Minibinder designs for a Vibrio DUF3293 domain-containing protein

The target is a DUF3293 domain-containing protein from Vibrio, with the sequence: MKIDAHLWEAYSDPYFDFYRIPVSNNYAIITGWNRYGKLQSYQDNQLQNNQLISAIPVIEPIKVDVGNRGFTWFEESYAVELSMCSARELGVKFAQNAIYYVVDGELLLLACVEDKVRIIGPIKDRYCKRIT

The starting minibinder has the sequence: MVSREDLERARRILDVLRDMVEMGGGSAEEEFIEFVFRVLKKVASDDDYEEARRRYEESRDLRVLIAAFEKILERNAGQ

The predicted pose of the binder on its target:
Amino acid sequence: MKIDAHLWEAYSDPYFDFYRIPVSNNYAIITGWNRYGKLQSYQDNQLQNNQLISAIPVIEPIKVDVGNRGFTWFEESYAVELSMCSARELGVKFAQNAIYYVVDGELLLLACVEDKVRIIGPIKDRYCKRIT
Amino acid sequence: MVSREDLERARRILDVLRDMVEMGGGSAEEEFIEFVFRVLKKVASDDDYEEARRRYEESRDLRVLIAAFEKILERNAGQ
């Protein structure tokens, strides 16, 4: 299975509104929203995220909104200190096309449905506050 | 002398490389490979760095990079 090229390029230009900046050097950013890149209702997205939180082995993952620069679209997500393998397994379990992984401040885009990884660059350059 | 911070960064990259191989990947994009080599350069001798680069270019196998990082980290264990 391969990720749609438009989706992959959209995933490659993300912005992050962290509730708190993670202190860990290695962590994943995962969501249960919009399974396989298909728009879902807010209620269904929250149901999937509640299930995701229950599957995460840490007590308090950090909330982060992930979206495009203007946050005209975004997904409520969680930053979680996990290995890359464990994080990808969760992404697959929650039917995600891709997840993010951060290693020493470098942001990676990690496909869940194929063996593909792209380095995006320093995550600090992608911090942004969502205007509500 | 190789700094502790650079060795810790190398350890974290080694963990990522191992995970990538475990997930069934034996390859990665060139930009990621160049990032990995930048980290290796800070902890490896010039000879070890050039050997790893040569072996990787011949094989395109992430396991070559894993072996290079393992060698360096093993030599610096306990610092």

All structures and outcomes here are computed predictions, with no binding measurement behind them.

Should the binder carry E31P+F35V, its affinity for the target is predicted to fall. Both positions are in the binder's second helix, where E31 rests against target I119 and F35 covers target E106 and I119. The variant cannot be placed reliably on the target. Valine has less reach than phenylalanine and proline can disturb a helix, so either change could be responsible. The starting design remains the best so far.

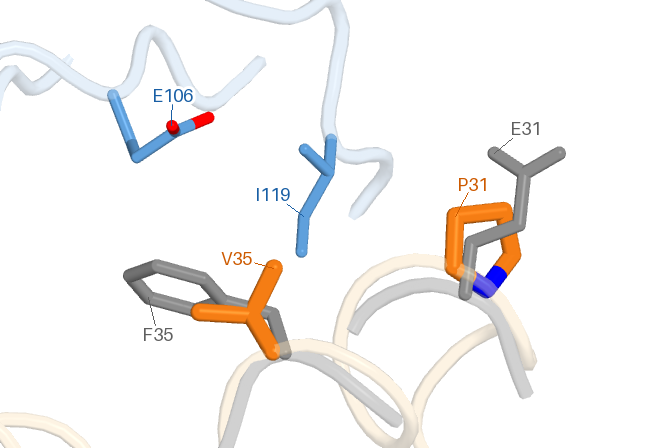
E31P+F35V near target E106 and I119, with old side chains in gray, new ones in orange and target residues in blue. Each close-up shows one of several predicted models, with close polar atoms joined by dashes; the discussion ignores those that don't recur across predictions.

Consider E22R. Relative to the best design so far, predicted affinity is neither raised nor lowered. In the binder's first helix, E22 lies against target C85, and arginine does the same. Since the charge reverses with little effect, the contact probably relies on the carbon stem the two side chains share. The change is not kept.

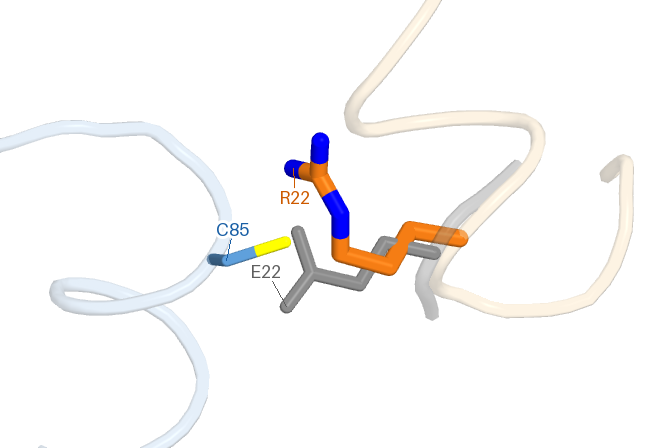
E22R beside target C85.

The R12K+F35K variant shows poorer predicted binding. Binder R12, in the first helix, contacts target N25, N26 and D104 and forms a salt bridge with D104. Lysine preserves that charge, whereas at position 35 it replaces an aromatic ring with a charged chain next to the nonpolar target I119. The latter seems the harsher change, but the variant has no dependable bound model and the two are not separated. Neither is retained.

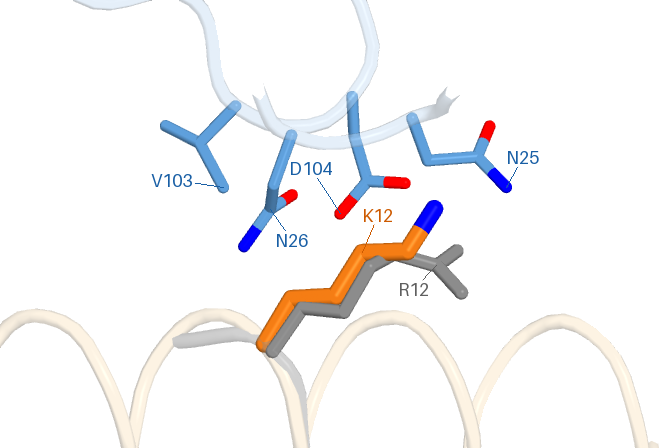
R12K, with the variant laid onto the earlier design's pose, near target N25, N26, V103 and D104.

Variant M23H behaves as a compromised binder in the prediction. Binder M23, at the end of the first helix, nestles against target M84, C85 and R88. With histidine there, the binding arrangement becomes uncertain. A rigid, more polar ring probably cannot follow this surface as the flexible, nonpolar methionine does, and M23 stays.

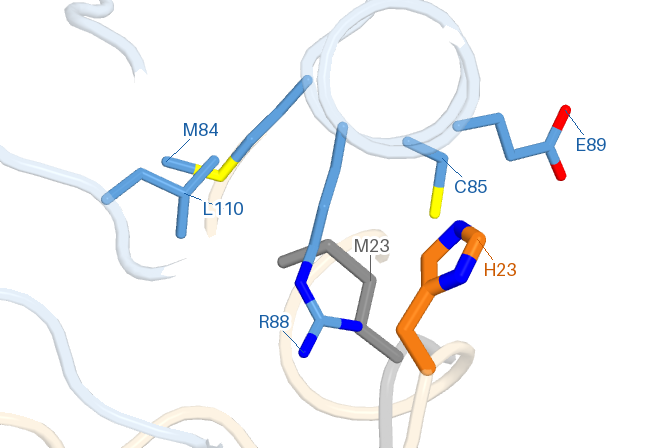
M23H, with the variant laid onto the earlier design's pose, among target M84, C85, R88, E89 and L110.

Versus the best design so far, the E29K variant is predicted to be the weaker binder. E29 sits in the loop between the binder's first two helices, lying along target V117 and R118 and forming a salt bridge with R118. The lysine variant finds no convincing position on the target. The likely cause is that a positive charge now faces the arginine, turning attraction into repulsion. The change is dropped.

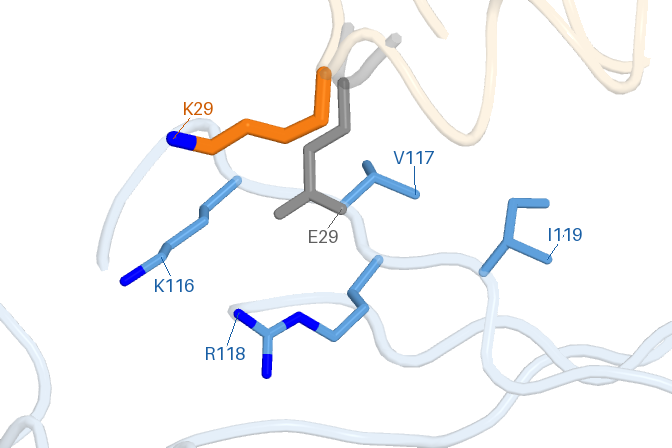
E29K near target K116, V117, R118 and I119.

Should the binder carry R12N+D19F+G24N+F35V, its computed affinity will fall. Beyond altering the contacts of R12 and F35, this removes binder D19, a first-helix residue that lies against target M84 and C85 and hydrogen bonds to the M84 backbone. A phenylalanine side chain cannot make that bond. Binder G24, in the loop, only grazes target D115. No reliable complex emerges, the loss cannot be assigned to any one change, and all are discarded.

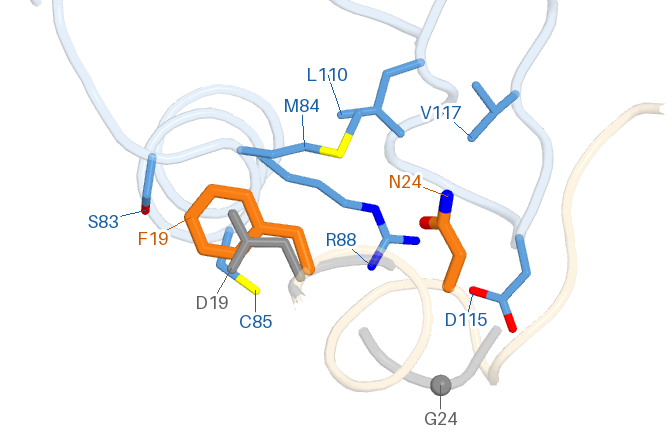
D19F+G24N, with the variant laid onto the earlier design's pose, near target M84, C85, R88, D115 and V117.

Consider M20L. Relative to the best design so far, modelled affinity is raised. Binder M20, in the first helix, contacts target V117, while leucine reaches both V117 and M84. Its branched, nonpolar end seems to fill the space between these hydrophobic residues more fully. This variant becomes the best design so far.

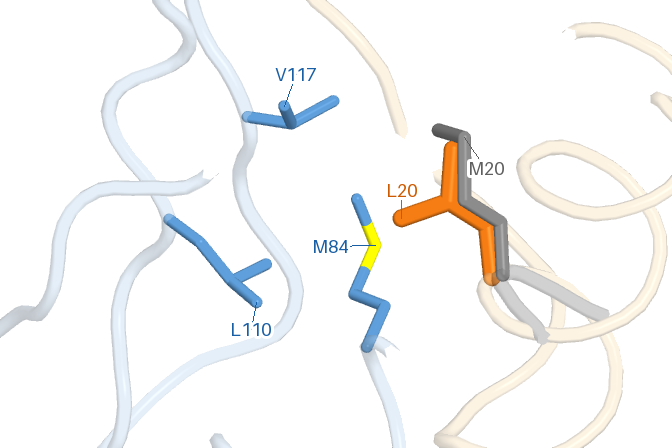
M20L among target M84, L110 and V117.

The D19W+S27H+E29N+E31L variant shows far poorer predicted binding. In the current design, binder E29 has its salt bridge with target R118, a hydrogen bond to target W8 and a backbone pairing with target V117, while binder S27 and E31 meet the target only lightly. The variant has no trustworthy bound structure. Losing both the charge at 29 and the D19 bond to the target backbone is a plausible cause, although the added bulk may also matter. None of the changes is kept.

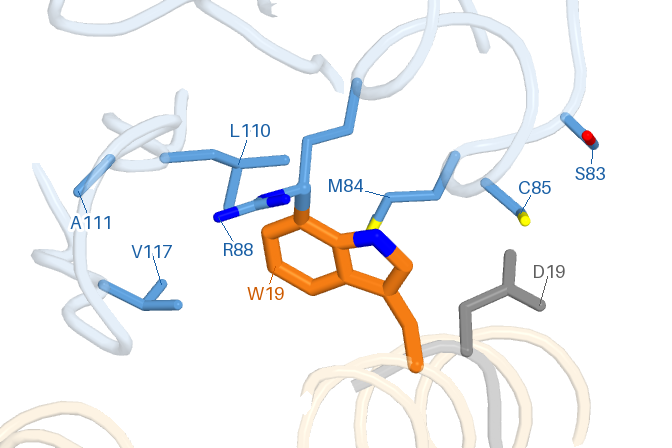
D19W near target S83, M84, C85, R88 and L110.

Variant S27N+E29D behaves as an improved binder in the model. In the binder's loop, S27 merely brushes target D115, K116 and V117, but N27 hydrogen bonds to the D115 backbone and pairs its own backbone with that of V117. D29 gives up the bond to target W8 while keeping the V117 backbone pairing and the R118 salt bridge. Binder D19 also gains a hydrogen bond to the backbone of target C85. Together, the changes appear to seat the loop more closely along the target strand, and both are carried forward.

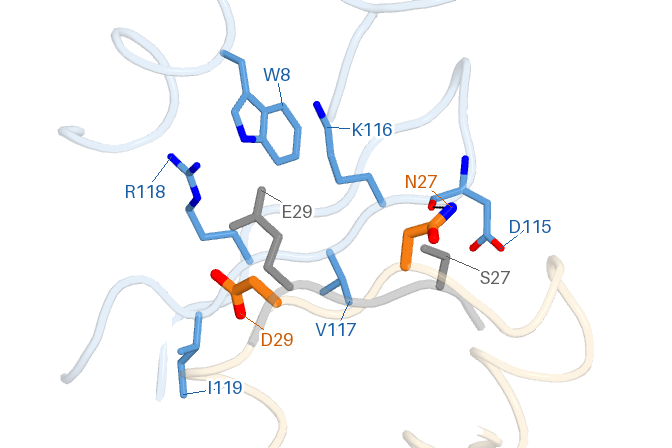
S27N+E29D with target W8, D115, K116, V117, R118 and I119.

Versus the best design so far, the R12P variant is predicted to be the stronger binder. Proline keeps the contact with target N26 but loses those with N25 and D104. Binder R9 takes over the salt bridge to D104, and binder V16 gains contact with target Y101. Proline is usually awkward inside a helix, so the benefit may come from a small adjustment of the first helix that favors these neighbors. P12 is adopted.

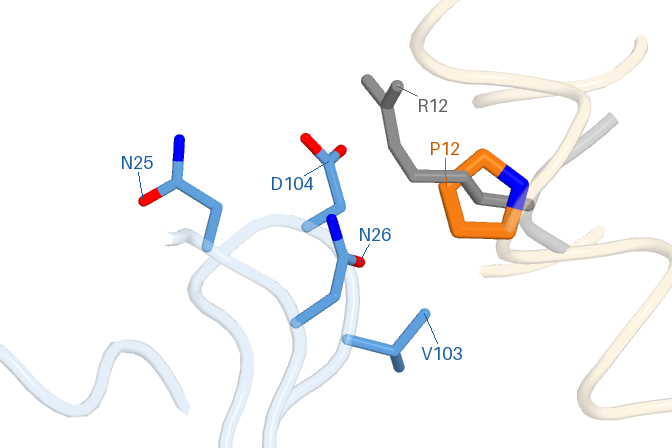
R12P near target N25, N26, V103 and D104.

Should the binder carry G24H+N27H+A28F+F32Y, its affinity is expected to fall steeply. The first three changes put rings into the binder's loop, where G24 and A28 just skim the target and N27 pairs its backbone with target D115 and V117. F32Y adds a hydroxyl to a second-helix ring that lies on the nonpolar target L108 and I119. The model cannot settle on a complex. Crowding in the loop or burial of the hydroxyl could each contribute, and the set is rejected.

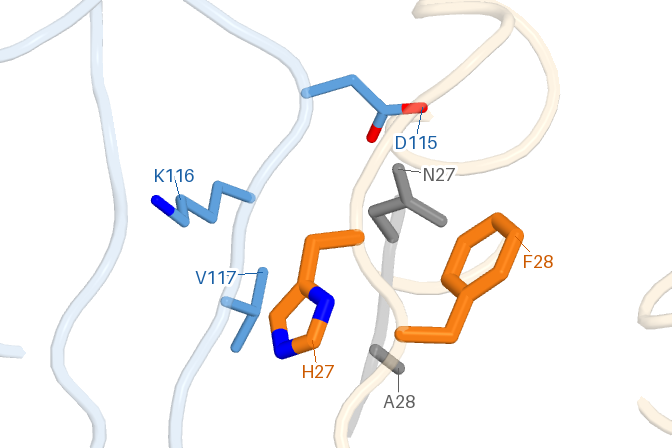
N27H+A28F beside target D115, K116 and V117.

Consider E22D. Relative to the best design so far, predicted affinity is lowered. Binder E22 leans on target C85, whereas aspartate makes no lasting contact with the target. The charge is the same, so the cost may come from bringing it closer to the backbone, where it offers C85 little nonpolar surface, or from aspartate's poorer fit in a helix. E22 stays for now.

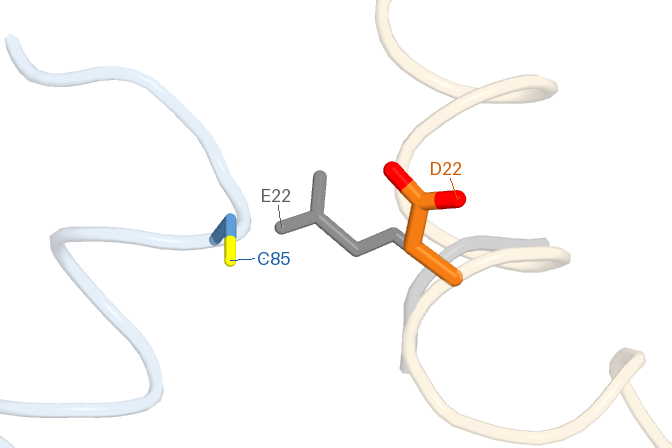
E22D beside target C85.

The I13V+E31G variant shows better computed binding. Shortening binder I13, in the first helix, reduces its contact with target V103 to a light touch, and G31 is as marginal to target I119 as E31 was. The gains lie elsewhere: binder F35 now reaches V103, and binder D29 hydrogen bonds to the I119 backbone. The smaller residues may let their neighbors settle closer, though neither can be credited alone. Both are carried forward.

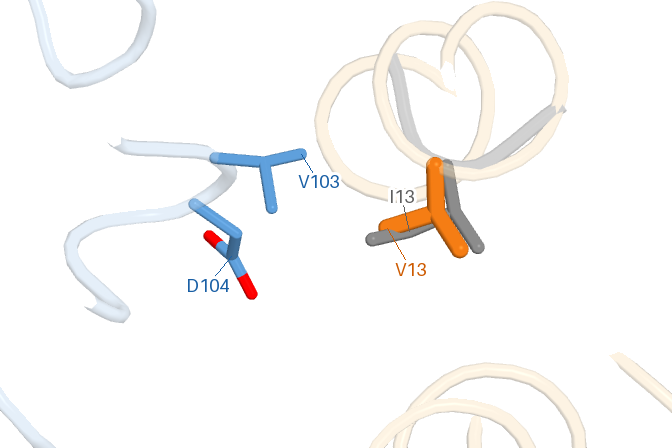
I13V near target V103 and D104.

Variant P12K+L20S+G24R+F32S is predicted to behave as a severely compromised binder. It replaces binder L20, which lies on target M84 and V117, and binder F32, which lies on target L108 and I119, with small polar serines. It also puts long positive side chains near target N26 and D115. No credible bound arrangement remains. Stripping away so much hydrophobic contact is the likeliest explanation, though it is not tested separately, and the changes are discarded.

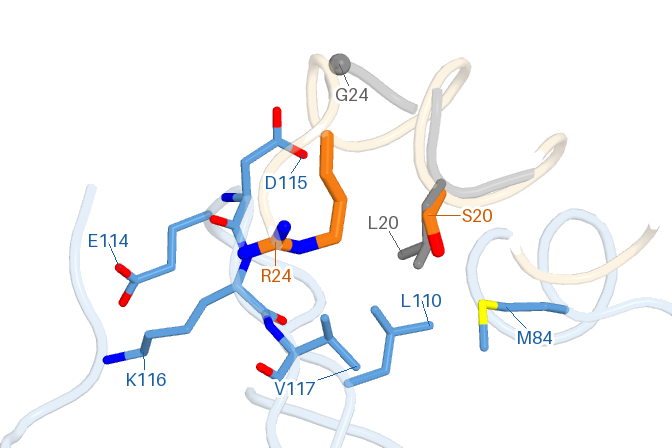
L20S+G24R, with the variant laid onto the earlier design's pose, near target M84, L110, D115, K116 and V117.

Versus the best design so far, the N76F variant is the weaker binder by prediction. Position 76 is in the binder's fourth helix, and neither residue there has a persistent contact with the target. Binder M23 does lose its contact with target M84, which suggests an indirect effect, but the contacts do not explain how it arises. N76 is retained.

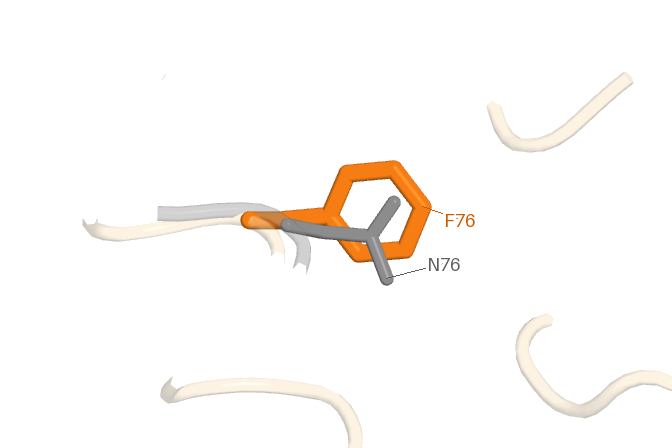
N76F, with no target residue close enough to be drawn.

Should the binder carry E8N, its predicted affinity will hold steady. This first-helix position stays clear of the target with either side chain, which is consistent with its charge mattering little. The change is not taken up.

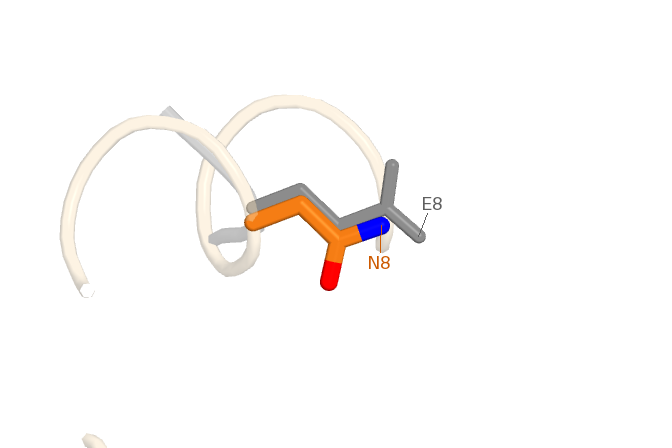
E8N, with no target residue near enough to be shown.

Consider E22A+K42L+D48E+D61S. Relative to the best design so far, modelled affinity is raised. Binder A22 keeps only a faint contact with target C85, so a long side chain is apparently not essential there. Binder positions 42 in the second helix, 48 in the third and 61 in a loop are away from the target before and after. The contacts do not explain the gain. Alanine suits a helix better than aspartate does, and the set may steady the binder's fold, but no single change is isolated. All four are kept.

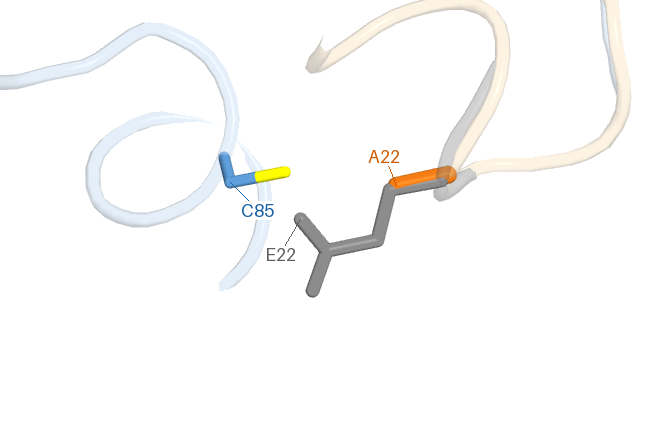
E22A beside target C85.

The L20R+G25D variant shows much poorer predicted binding. Arginine brings a charge to the site where binder L20 lies between the nonpolar target M84 and V117. Aspartate replaces a glycine in the binder's loop that grazes target D115, so like charges may meet and the loop may lose flexibility. Either could account for the absence of a reliable complex, and neither is kept.

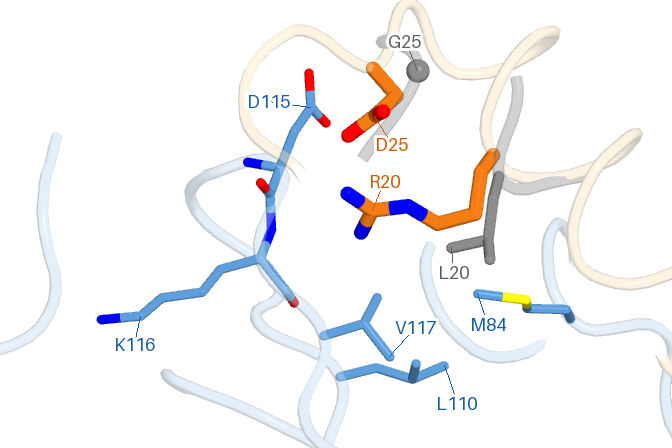
L20R+G25D near target M84, L110, D115, K116 and V117.

The best design overall carries R12P+I13V+M20L+E22A+S27N+E29D+E31G+K42L+D48E+D61S. It has a confidently modelled interface and is predicted to bind far better than the start. Its sequence is: MVSREDLERARPVLDVLRDLVAMGGGNADEGFIEFVFRVLKLVASDDEYEEARRRYEESRSLRVLIAAFEKILERNAGQ

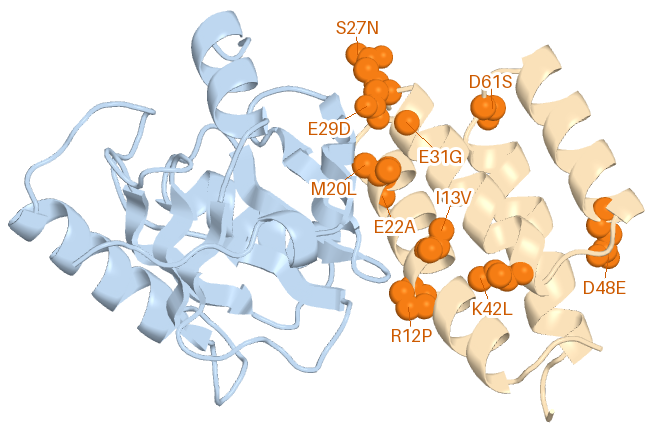
The whole final complex, with the target in pale blue, the binder in pale orange and side chains that differ from the start as orange spheres.

The predictions favor a binder that covers this target's nonpolar surface with hydrophobic side chains from two helices. In the first, binder V16 meets target M84, Y101 and V103, L20 spans target M84 and V117, and M23 lies against target M84, C85, R88 and L110. Leucine is preferred to methionine at 20, and methionine to histidine at 23. In the second helix, binder F32 covers target L108 and I119, and F35 reaches target V103, D104, E106 and I119. Every variant that replaces either ring fares worse, although always with other changes present.

Around this core, the predictions favor short polar side chains and a loop that can pair with the target backbone. Binder D19 bonds to the backbone of target M84 and C85, binder G26 and N27 engage target D115, and N27 and D29 pair with target V117. Position 29 suits an acid: D29 lies against target R118 and bonds to the I119 backbone, although its salt bridge is not evident in the final model. Binder R9 supplies the charge partner for target D104, with P12 against target N26, and small residues at 13 and 31 are favored as a pair.

The clearest changes to avoid, each predicted to weaken binding on its own, are lysine at binder position 29, histidine at 23, aspartate at 22 and phenylalanine at 76. Evidence from combined changes also argues against polar or charged residues at 20, 32 and 35, aromatic rings at 19, and bulky or charged replacements in the loop from 24 to 28.